A binder for this site on SarZ, an HTH-type transcriptional regulator from Petrotoga, faces a chemical problem: it must cover greasy leucines, methionines and phenylalanines while accommodating the lysines and glutamates among them. We examine a ranked series of variants of a 73-residue minibinder with three helices.

Target: MFRSTGSFMKKELESYNIGKGQFLFFMYLLKNGDGISQENLSEELNIDKGTTARALNVLINNNYVIKKVDTKDHRINRIYLTDKARKIEKEIEKLNIKWEEIMTYGISEEELKVFENVLDKMLNNLHNVKLKEEVK

Starting binder: SILKIAVFLLALLVFVLVRRAEDPDEKRSGRYLLFFAMIAVGSDDDDPELERAVIQELRKFIARVRREERRRQ

Here is the predicted structure of the unmutated complex.
């Protein structure tokens, strides 16, 4: 299920010339607001500065973001979403709402609460596996 | 890979929290994260840096939503 849905959504992003690497930065700006510096964006996402710069350059070349020099410190570049990016945001939002409705059909609140508890236990178990690997 | 498994499980948890959330802005934010997580999980190639960043964002969302739920109780 997730693999089939992921392939479909990847195809939608390709129609906009947005790869998964660029989409993380695009999404961060949509979720948390634009105007963040390029350096802070790299730090907040914990992604290498070189990788961040390359992803942003692709988004700039496709006119999804722009860089503006900070008025108080001219060494800082701040990243802003364009009107083109805002139009795509509206289309992604529509798709997301539709998928949520499909996926939740027929599932009760009690079933979701049990599922949440199971997921917490599974994540805890996965954490224990990760700690074992990191020690070695 | 373990990172893709972590993304998958965290995404499912976000899905549950978004379904339960009352704040439209929180629901919208969670839906964006789910969209990206599904792409990251569905991809054949491994990108550990991207996958760790997605994990970080998912965990931050979960912590924030659960903190807000406790304040409302």
């Amino acid at each position: 299920m997730f693999r089939s849905t992921g392939s479909f959504m990847k195809k939608e992003l390709e129609s906009y010339n947005i790869g998964k690497g660029q989409f993380l930065f695009f999404m961060y700006l949509l979720k948390n607001g634009d105007g963040i510096s390029q350096e802070n964006l790299s730090e907040e996402l914990n992604i290498d500065k070189g990788t961040t710069a390359r992803a942003l350059n692709v988004l700039i070349n496709n006119n999804y973001v722009i860089k503006k020099v900070d008025t108080k410190d001219h060494r800082i570049n701040r990243i802003y979403l364009t009107d083109k990016a805002r139009k795509i945001e509206k289309e992604i939002e529509k798709l997301n709402i539709k998928w949520e409705e499909i996926m939740t059909y027929g599932i009760s609140e009690e079933e979701l609460k049990v599922f949440e508890n199971v997921l917490d236990k599974m994540l805890n178990n996965l954490h224990n596996v990760k700690l074992k690997e990191e020690v070695k | 890979s373990i990172l893709k498994i972590a993304v998958f499980l965290l995404a499912l948890l976000v899905f549950v929290l978004v379904r339960r959330a009352e704040d439209p802005d929180e629901k919208r934010s969670g839906r964006y994260l789910l969209f990206f997580a599904m792409i990251a999980v569905g991809s054949d190639d491994d990108d550990p840096e991207l996958e760790r960043a997605v994990i970080q964002e998912l965990r931050k969302f979960i912590a924030r939503v659960r903190r807000e739920e406790r304040r409302r109780q």

Structures and outcomes alike are computed, so a prediction, not an assay, decides each comparison. Every design is made from, and compared with, the best so far, called the working design. Edited residues are always the binder's, and the residues they contact are the target's.

Problem. The binder's Arg19 rests on target Thr104 and Leu112, while Arg31 contacts Asn96 and Ile97 and forms a salt bridge with Glu100. Do asparagine in place of Arg19 and threonine in place of Arg31 weaken binding?

Solution. No, predicted binding is about the same. Asn19 hydrogen-bonds to Glu100 and Thr31 still touches Asn96, so the new bond may offset the lost bridge.

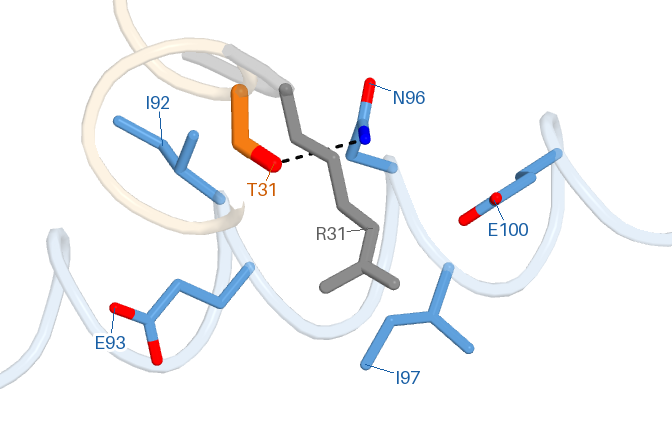
Threonine (orange) in place of Arg31 (gray), with target Asn96, Ile97 and Glu100 (blue). In every panel, a dashed line is a polar contact in that particular model; the text counts only contacts that most of the models share.

Problem. Met38, in helix 2, lies against target Met9. Would aspartate in place of Met38 improve the working design?

Solution. No, the prediction is a lateral change. Asp38 meets target Gly6 instead, suggesting that the methionine contact contributes little.

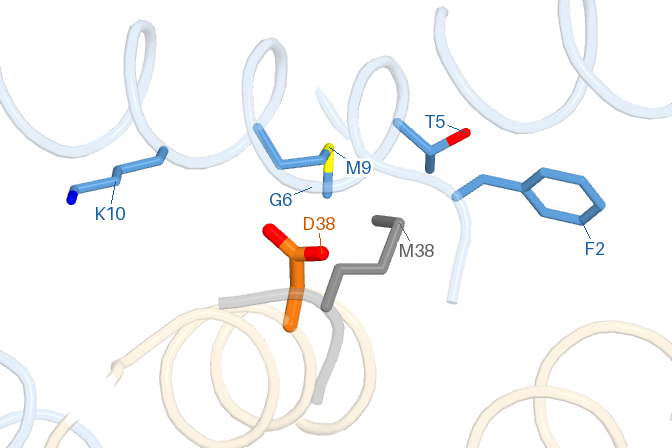
Aspartate in place of Met38, with target Gly6 and Met9.

Problem. Next door, Ile39 touches target Met9 and Leu13. How does tyrosine in place of Ile39 alter the interaction?

Solution. The modelled interaction is essentially unaltered. The tyrosine reaches Lys10, Leu13, Gly19, Lys20 and Phe23 and hydrogen-bonds to the Lys20 backbone. Binder Asp45 loses its salt bridge to Lys20, perhaps cancelling the gain.

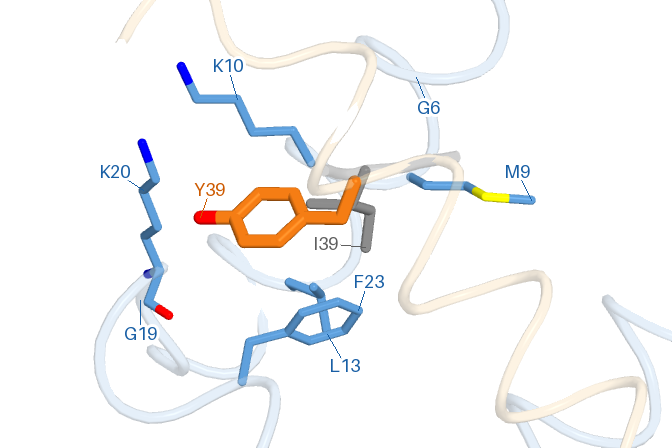
Tyrosine in place of Ile39, with target Leu13, Lys20 and Phe23.

Problem. In helix 3, Gln56 hydrogen-bonds to the backbone of target Glu44, while Glu57 touches Tyr28 and Leu45 and pairs with Lys31. Do asparagine in place of Gln56 and tyrosine in place of Glu57 improve recognition?

Solution. No, predicted recognition hardly changes. Asn56 only grazes Asn46, and Tyr57 keeps just Tyr28. The old polar bonds appear dispensable.

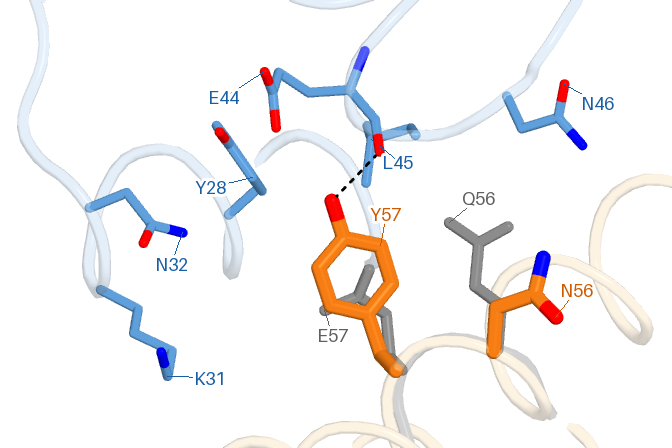
Asparagine in place of Gln56 and tyrosine in place of Glu57, with target Tyr28, Lys31, Glu44 and Asn46.

Problem. Asp44, in a binder loop, merely brushes target Arg3. Does tyrosine in place of Asp44 make a weaker binder?

Solution. No, computed binding stays level. Tyr44 lies against Lys20 and Phe23 and hydrogen-bonds to the Lys20 backbone. Binder Phe35 loses touch with Phe23, so one contact may simply replace another.

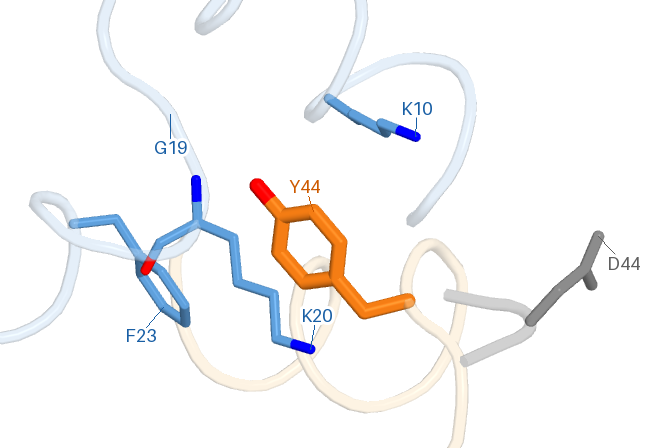
Tyrosine in place of Asp44, with target Lys20 and Phe23 and the old binder overlaid on the new pose.

Problem. Val18, in helix 1, scarcely reaches target Glu100. Would phenylalanine in place of Val18 be an improvement?

Solution. No, it is predicted to be a sideways move. The ring now rests on Glu100, but a charged partner probably offers little hydrophobic reward.

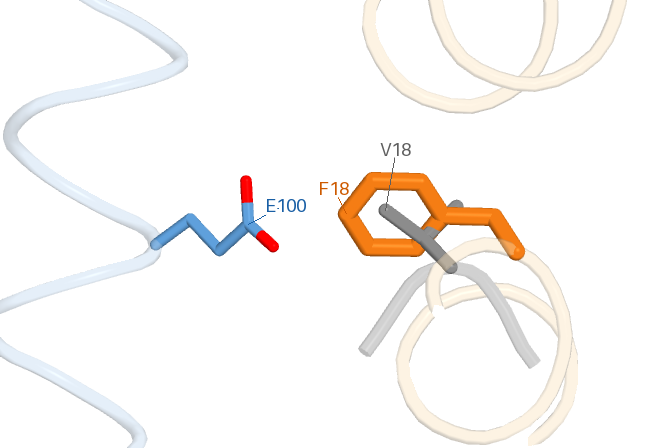
Phenylalanine in place of Val18, with target Glu100.

Problem. Phe15 sits on target Met103 and Thr104, and Arg31 engages Asn96, Ile97 and Glu100. How do leucine in place of Phe15 and threonine in place of Arg31 alter the interaction?

Solution. They leave the predicted interaction much as it is. Leu15 contacts Trp99, Glu100 and Thr104, and Thr31 retains Asn96. Leucine seems a reasonable nonpolar substitute for the ring.

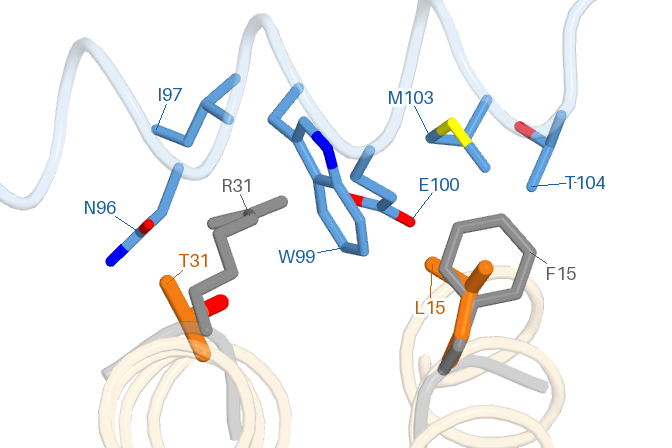
Leucine in place of Phe15 and threonine in place of Arg31, with target Asn96, Trp99, Glu100 and Thr104.

Problem. Recall that Gln56 bonds to the backbone of target Glu44. Does arginine in place of Gln56 confer better recognition?

Solution. No, modelled recognition is about equal. Arg56 bonds to the Leu45 backbone and touches Asn46, plausibly an even trade.

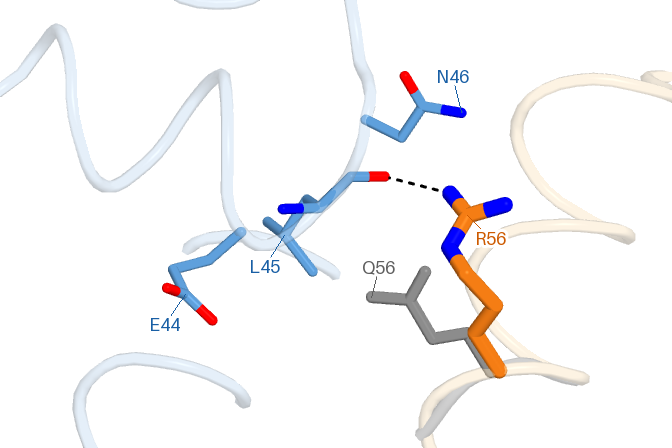
Arginine in place of Gln56, with target Glu44, Leu45 and Asn46.

Problem. Phe35 nestles among target Met9, Leu13, Phe23, Ile92, Leu95 and Asn96. Does tyrosine in place of Phe35 weaken binding?

Solution. No, predicted binding holds steady. Tyr35 keeps most of those neighbours, exchanges Leu95 for Met27 and hydrogen-bonds to the Met9 backbone. That bond may just repay the cost of burying a hydroxyl.

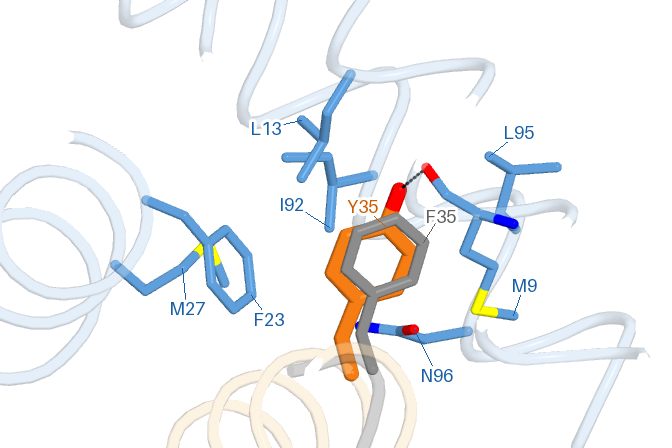
Tyrosine in place of Phe35, with target Met9, Phe23, Met27 and Asn96.

Problem. Phe15 covers target Met103 and Thr104, while Arg66 forms salt bridges with Glu116 and Asp120. Would asparagine in place of Phe15 and lysine in place of Arg66 improve the working design?

Solution. No, the prediction is a setback. Lys66 keeps both bridges, but Asn15 hardly reaches Met103 and Thr104, and binder Asp45 and Glu57 lose their salt bridges. Lost nonpolar contact at position 15 is a likely cause, though neither edit is tested alone.

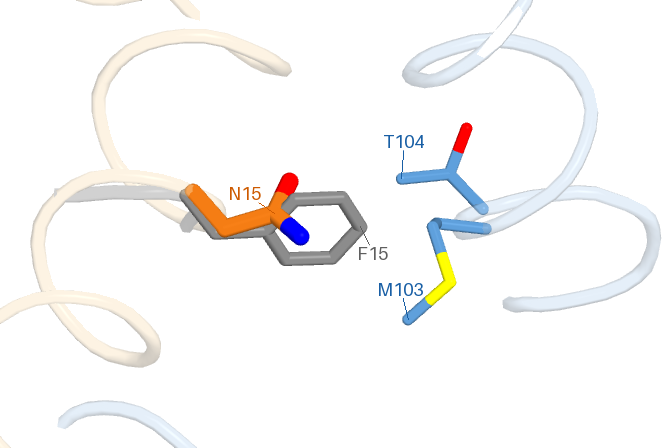
Asparagine in place of Phe15, with target Met103 and Thr104.

Problem. Arg20, in helix 1, pairs with target Glu116. How does tyrosine in place of Arg20 alter the interaction?

Solution. The computed interaction changes little. Tyr20 leans on Leu112 and hydrogen-bonds to the Lys113 backbone, which may compensate for the missing charge pair.

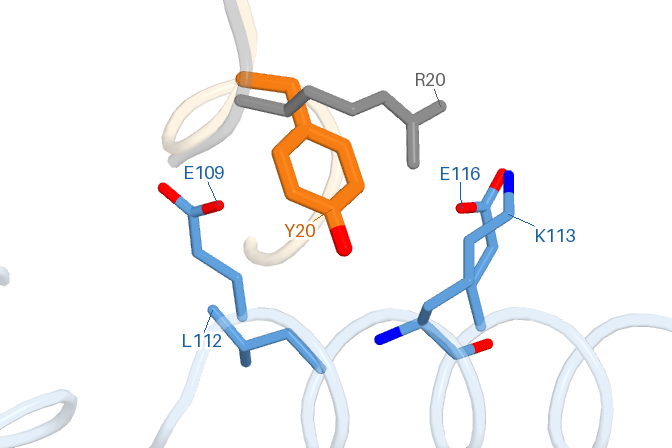
Tyrosine in place of Arg20, with target Leu112, Lys113 and Glu116.

Problem. Arg19 touches target Thr104 and Leu112, and the loop residue Ser43 hydrogen-bonds to Lys20. Do serine in place of Arg19 and glutamine in place of Ser43 improve recognition?

Solution. No, predicted recognition is largely unaffected. Ser19 makes only glancing contacts, and Gln43 meets Lys20 without the bond. Neither original side chain seems essential.

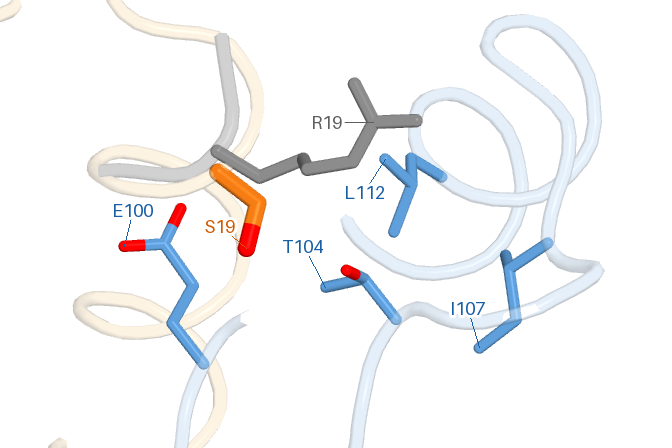
Serine in place of Arg19, with target Glu100, Thr104 and Leu112.

Problem. Ser43 bonds to target Lys20, and Gln56 to the Glu44 backbone. Do tryptophan in place of Ser43 and tyrosine in place of Gln56 make a weaker binder?

Solution. No, expected binding is similar, and the starting binder remains the working design. Trp43 spreads over Lys10, Gly19, Lys20 and Phe23, while Tyr56 finds no lasting partner. Gain and loss may balance, or both may be small.

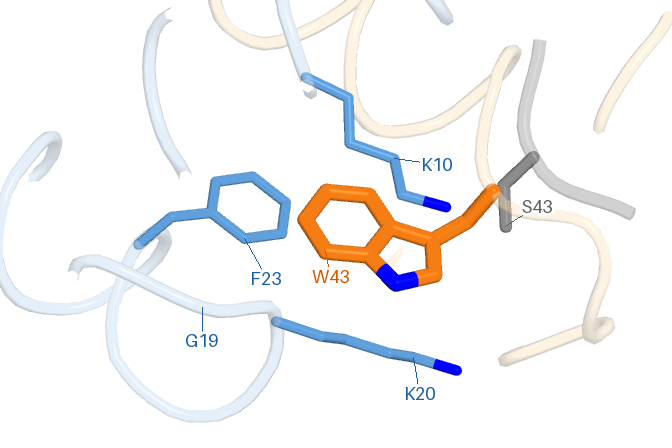
Tryptophan in place of Ser43, with target Lys10, Gly19, Lys20 and Phe23.

Problem. Phe36, in helix 2, presses against target Phe23 and Leu24. Would leucine in place of Phe36 improve the working design?

Solution. Yes, it is a predicted improvement, and the edit is carried forward. Leu36 touches the same residues, so the contacts do not explain the gain. A smaller, more flexible side chain may simply fit better.

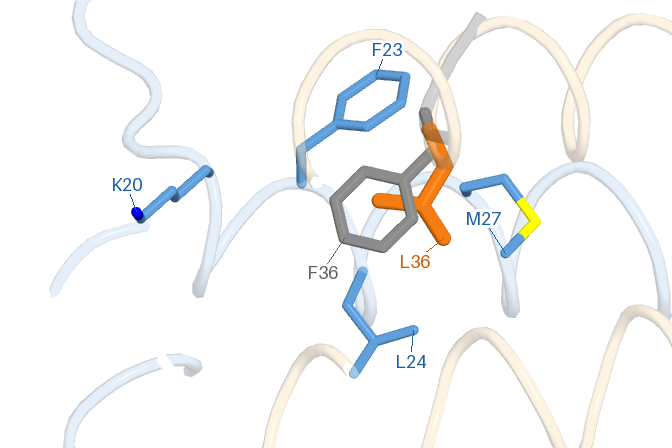
Leucine in place of Phe36, with target Phe23 and Leu24.

Problem. Beside the binder's new leucine, Phe35 still occupies the target pocket that includes Met9, Leu13, Phe23, Ile92 and Asn96. How does asparagine in place of Phe35 alter the interaction?

Solution. The modelled interaction is about the same, so Phe35 stays. Asn35 retains Met9 and Phe23 and hydrogen-bonds to Asn96, while binder Lys27 gains a salt bridge with Glu100. Polar contacts may make up for the ring.

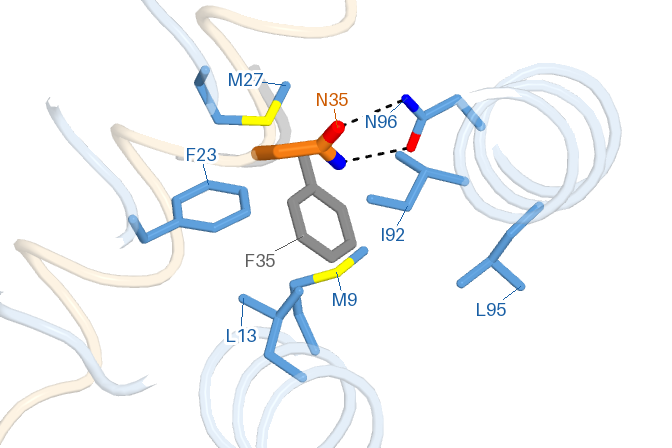
Asparagine in place of Phe35, with target Met9, Phe23 and Asn96.

Problem. Ser29, earlier in helix 2, touches target Lys31. Does tyrosine in place of Ser29 confer better recognition?

Solution. Yes, predicted recognition improves, and the edit joins the working design. Tyr29 contacts both Met27 and Lys31, while binder Glu26 and Arg28 gain salt bridges with Lys31 and Glu89, respectively. The ring probably covers nonpolar surface that serine cannot reach.

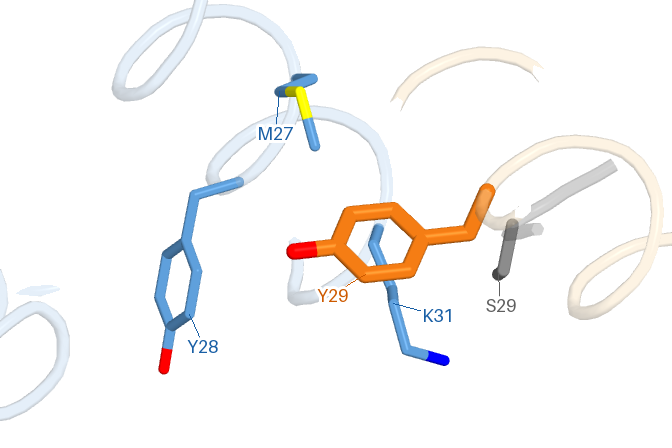
Tyrosine in place of Ser29, with target Met27, Tyr28 and Lys31.

Problem. Ala53, in helix 3, rests on Ile47 in a target loop. Does isoleucine in place of Ala53 weaken binding?

Solution. Yes, predicted binding is weaker, so alanine stays. Ile53 adds contact with Leu24, but binder Glu49 loses Ile47 and its bond to the Asp48 backbone, and binder Gln56 loses its bond to Glu44. The extra bulk may push helix 3 away from the loop.

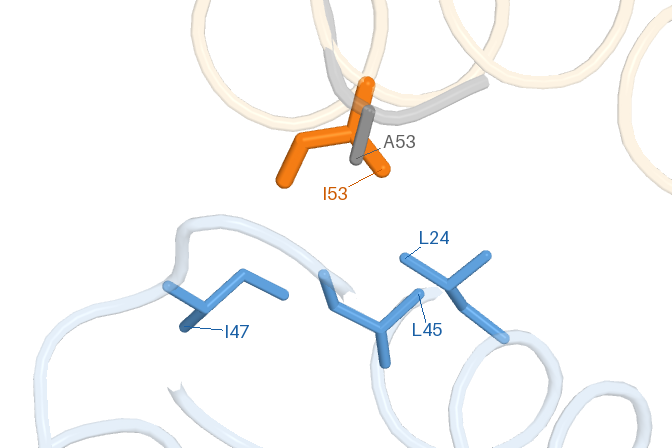
Isoleucine in place of Ala53, with target Leu24, Leu45 and Ile47.

Problem. Ala6, in helix 1, only skims target Leu123 and Leu126. Would leucine in place of Ala6 be an improvement?

Solution. No, the computed change is lateral, and the edit is not kept. Leu6 settles against Leu126, apparently too small a gain to matter.

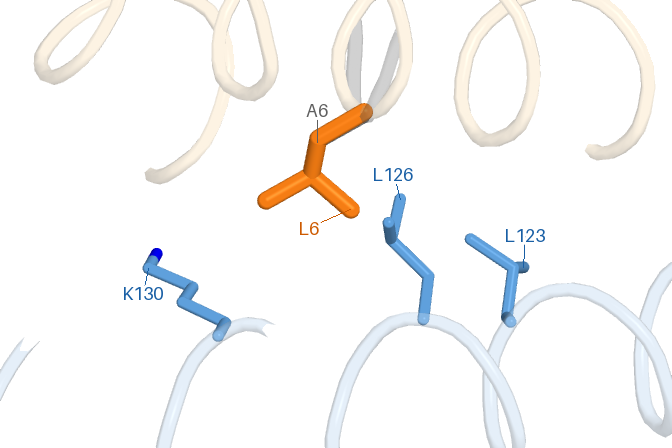
Leucine in place of Ala6, with target Leu123, Leu126 and Lys130.

Problem. Ala6 again lies at the fringe of target Leu123 and Leu126, while Tyr32 contacts Met27, Leu30 and Ile92 and hydrogen-bonds to Glu89. How do glutamate in place of Ala6 and glutamine in place of Tyr32 alter the interaction?

Solution. The predicted interaction is enhanced, and both edits are kept. Glu6 touches Leu126 and forms a salt bridge with Lys130, while Gln32 lies against Phe23 and Met27. The charge pair, the slimmer side chain or both may help, but this design cannot separate them.

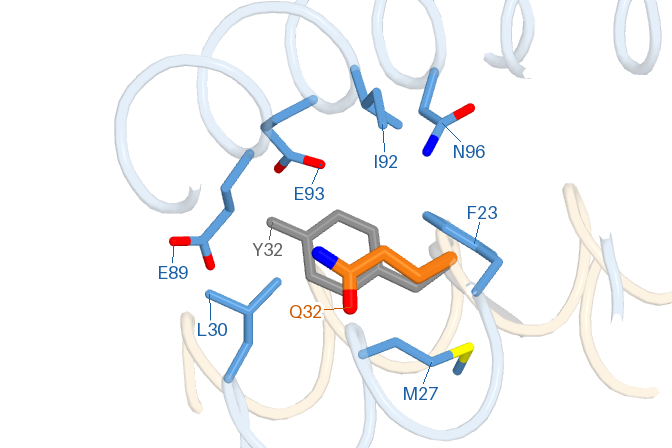
Glutamine in place of Tyr32, with target Phe23, Met27, Leu30 and Glu89.

The best design overall carries Glu6, Tyr29, Gln32 and Leu36. It is predicted to bind far better than the start, and its interface is modelled with confidence.

Final binder: SILKIEVFLLALLVFVLVRRAEDPDEKRYGRQLLFLAMIAVGSDDDDPELERAVIQELRKFIARVRREERRRQ

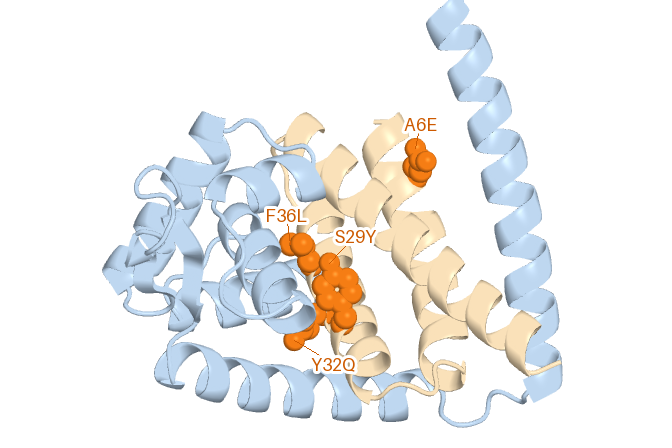
The final complex, with the target pale blue, the binder pale orange and side chains that differ from the start as orange spheres.

What, then, does this target want? The favored design lays a nonpolar stripe from helix 1 (Ile5, Leu9, Leu10, Leu12, Leu13 and Val16) along the target helix from Leu112 to Leu126, although no edit tests that stripe. Nearby, the predictions appear to favor a sizeable nonpolar side chain at binder position 15, facing target Met103 and Thr104.

In helix 2, they favor a good fit around target Phe23, Leu24, Met27 and Lys31, with leucine at binder position 36 and tyrosine at 29. Glutamine at 32 and glutamate at 6, opposite target Lys130, are favored as a pair. In helix 3, they favor a small side chain at 53, against target Ile47.

The predictions argue against bulk at position 53 and, less certainly, a short polar residue at 15. They give no clear reward for new aromatic rings at binder positions 18, 20, 39, 43 or 44, even where those rings add contacts.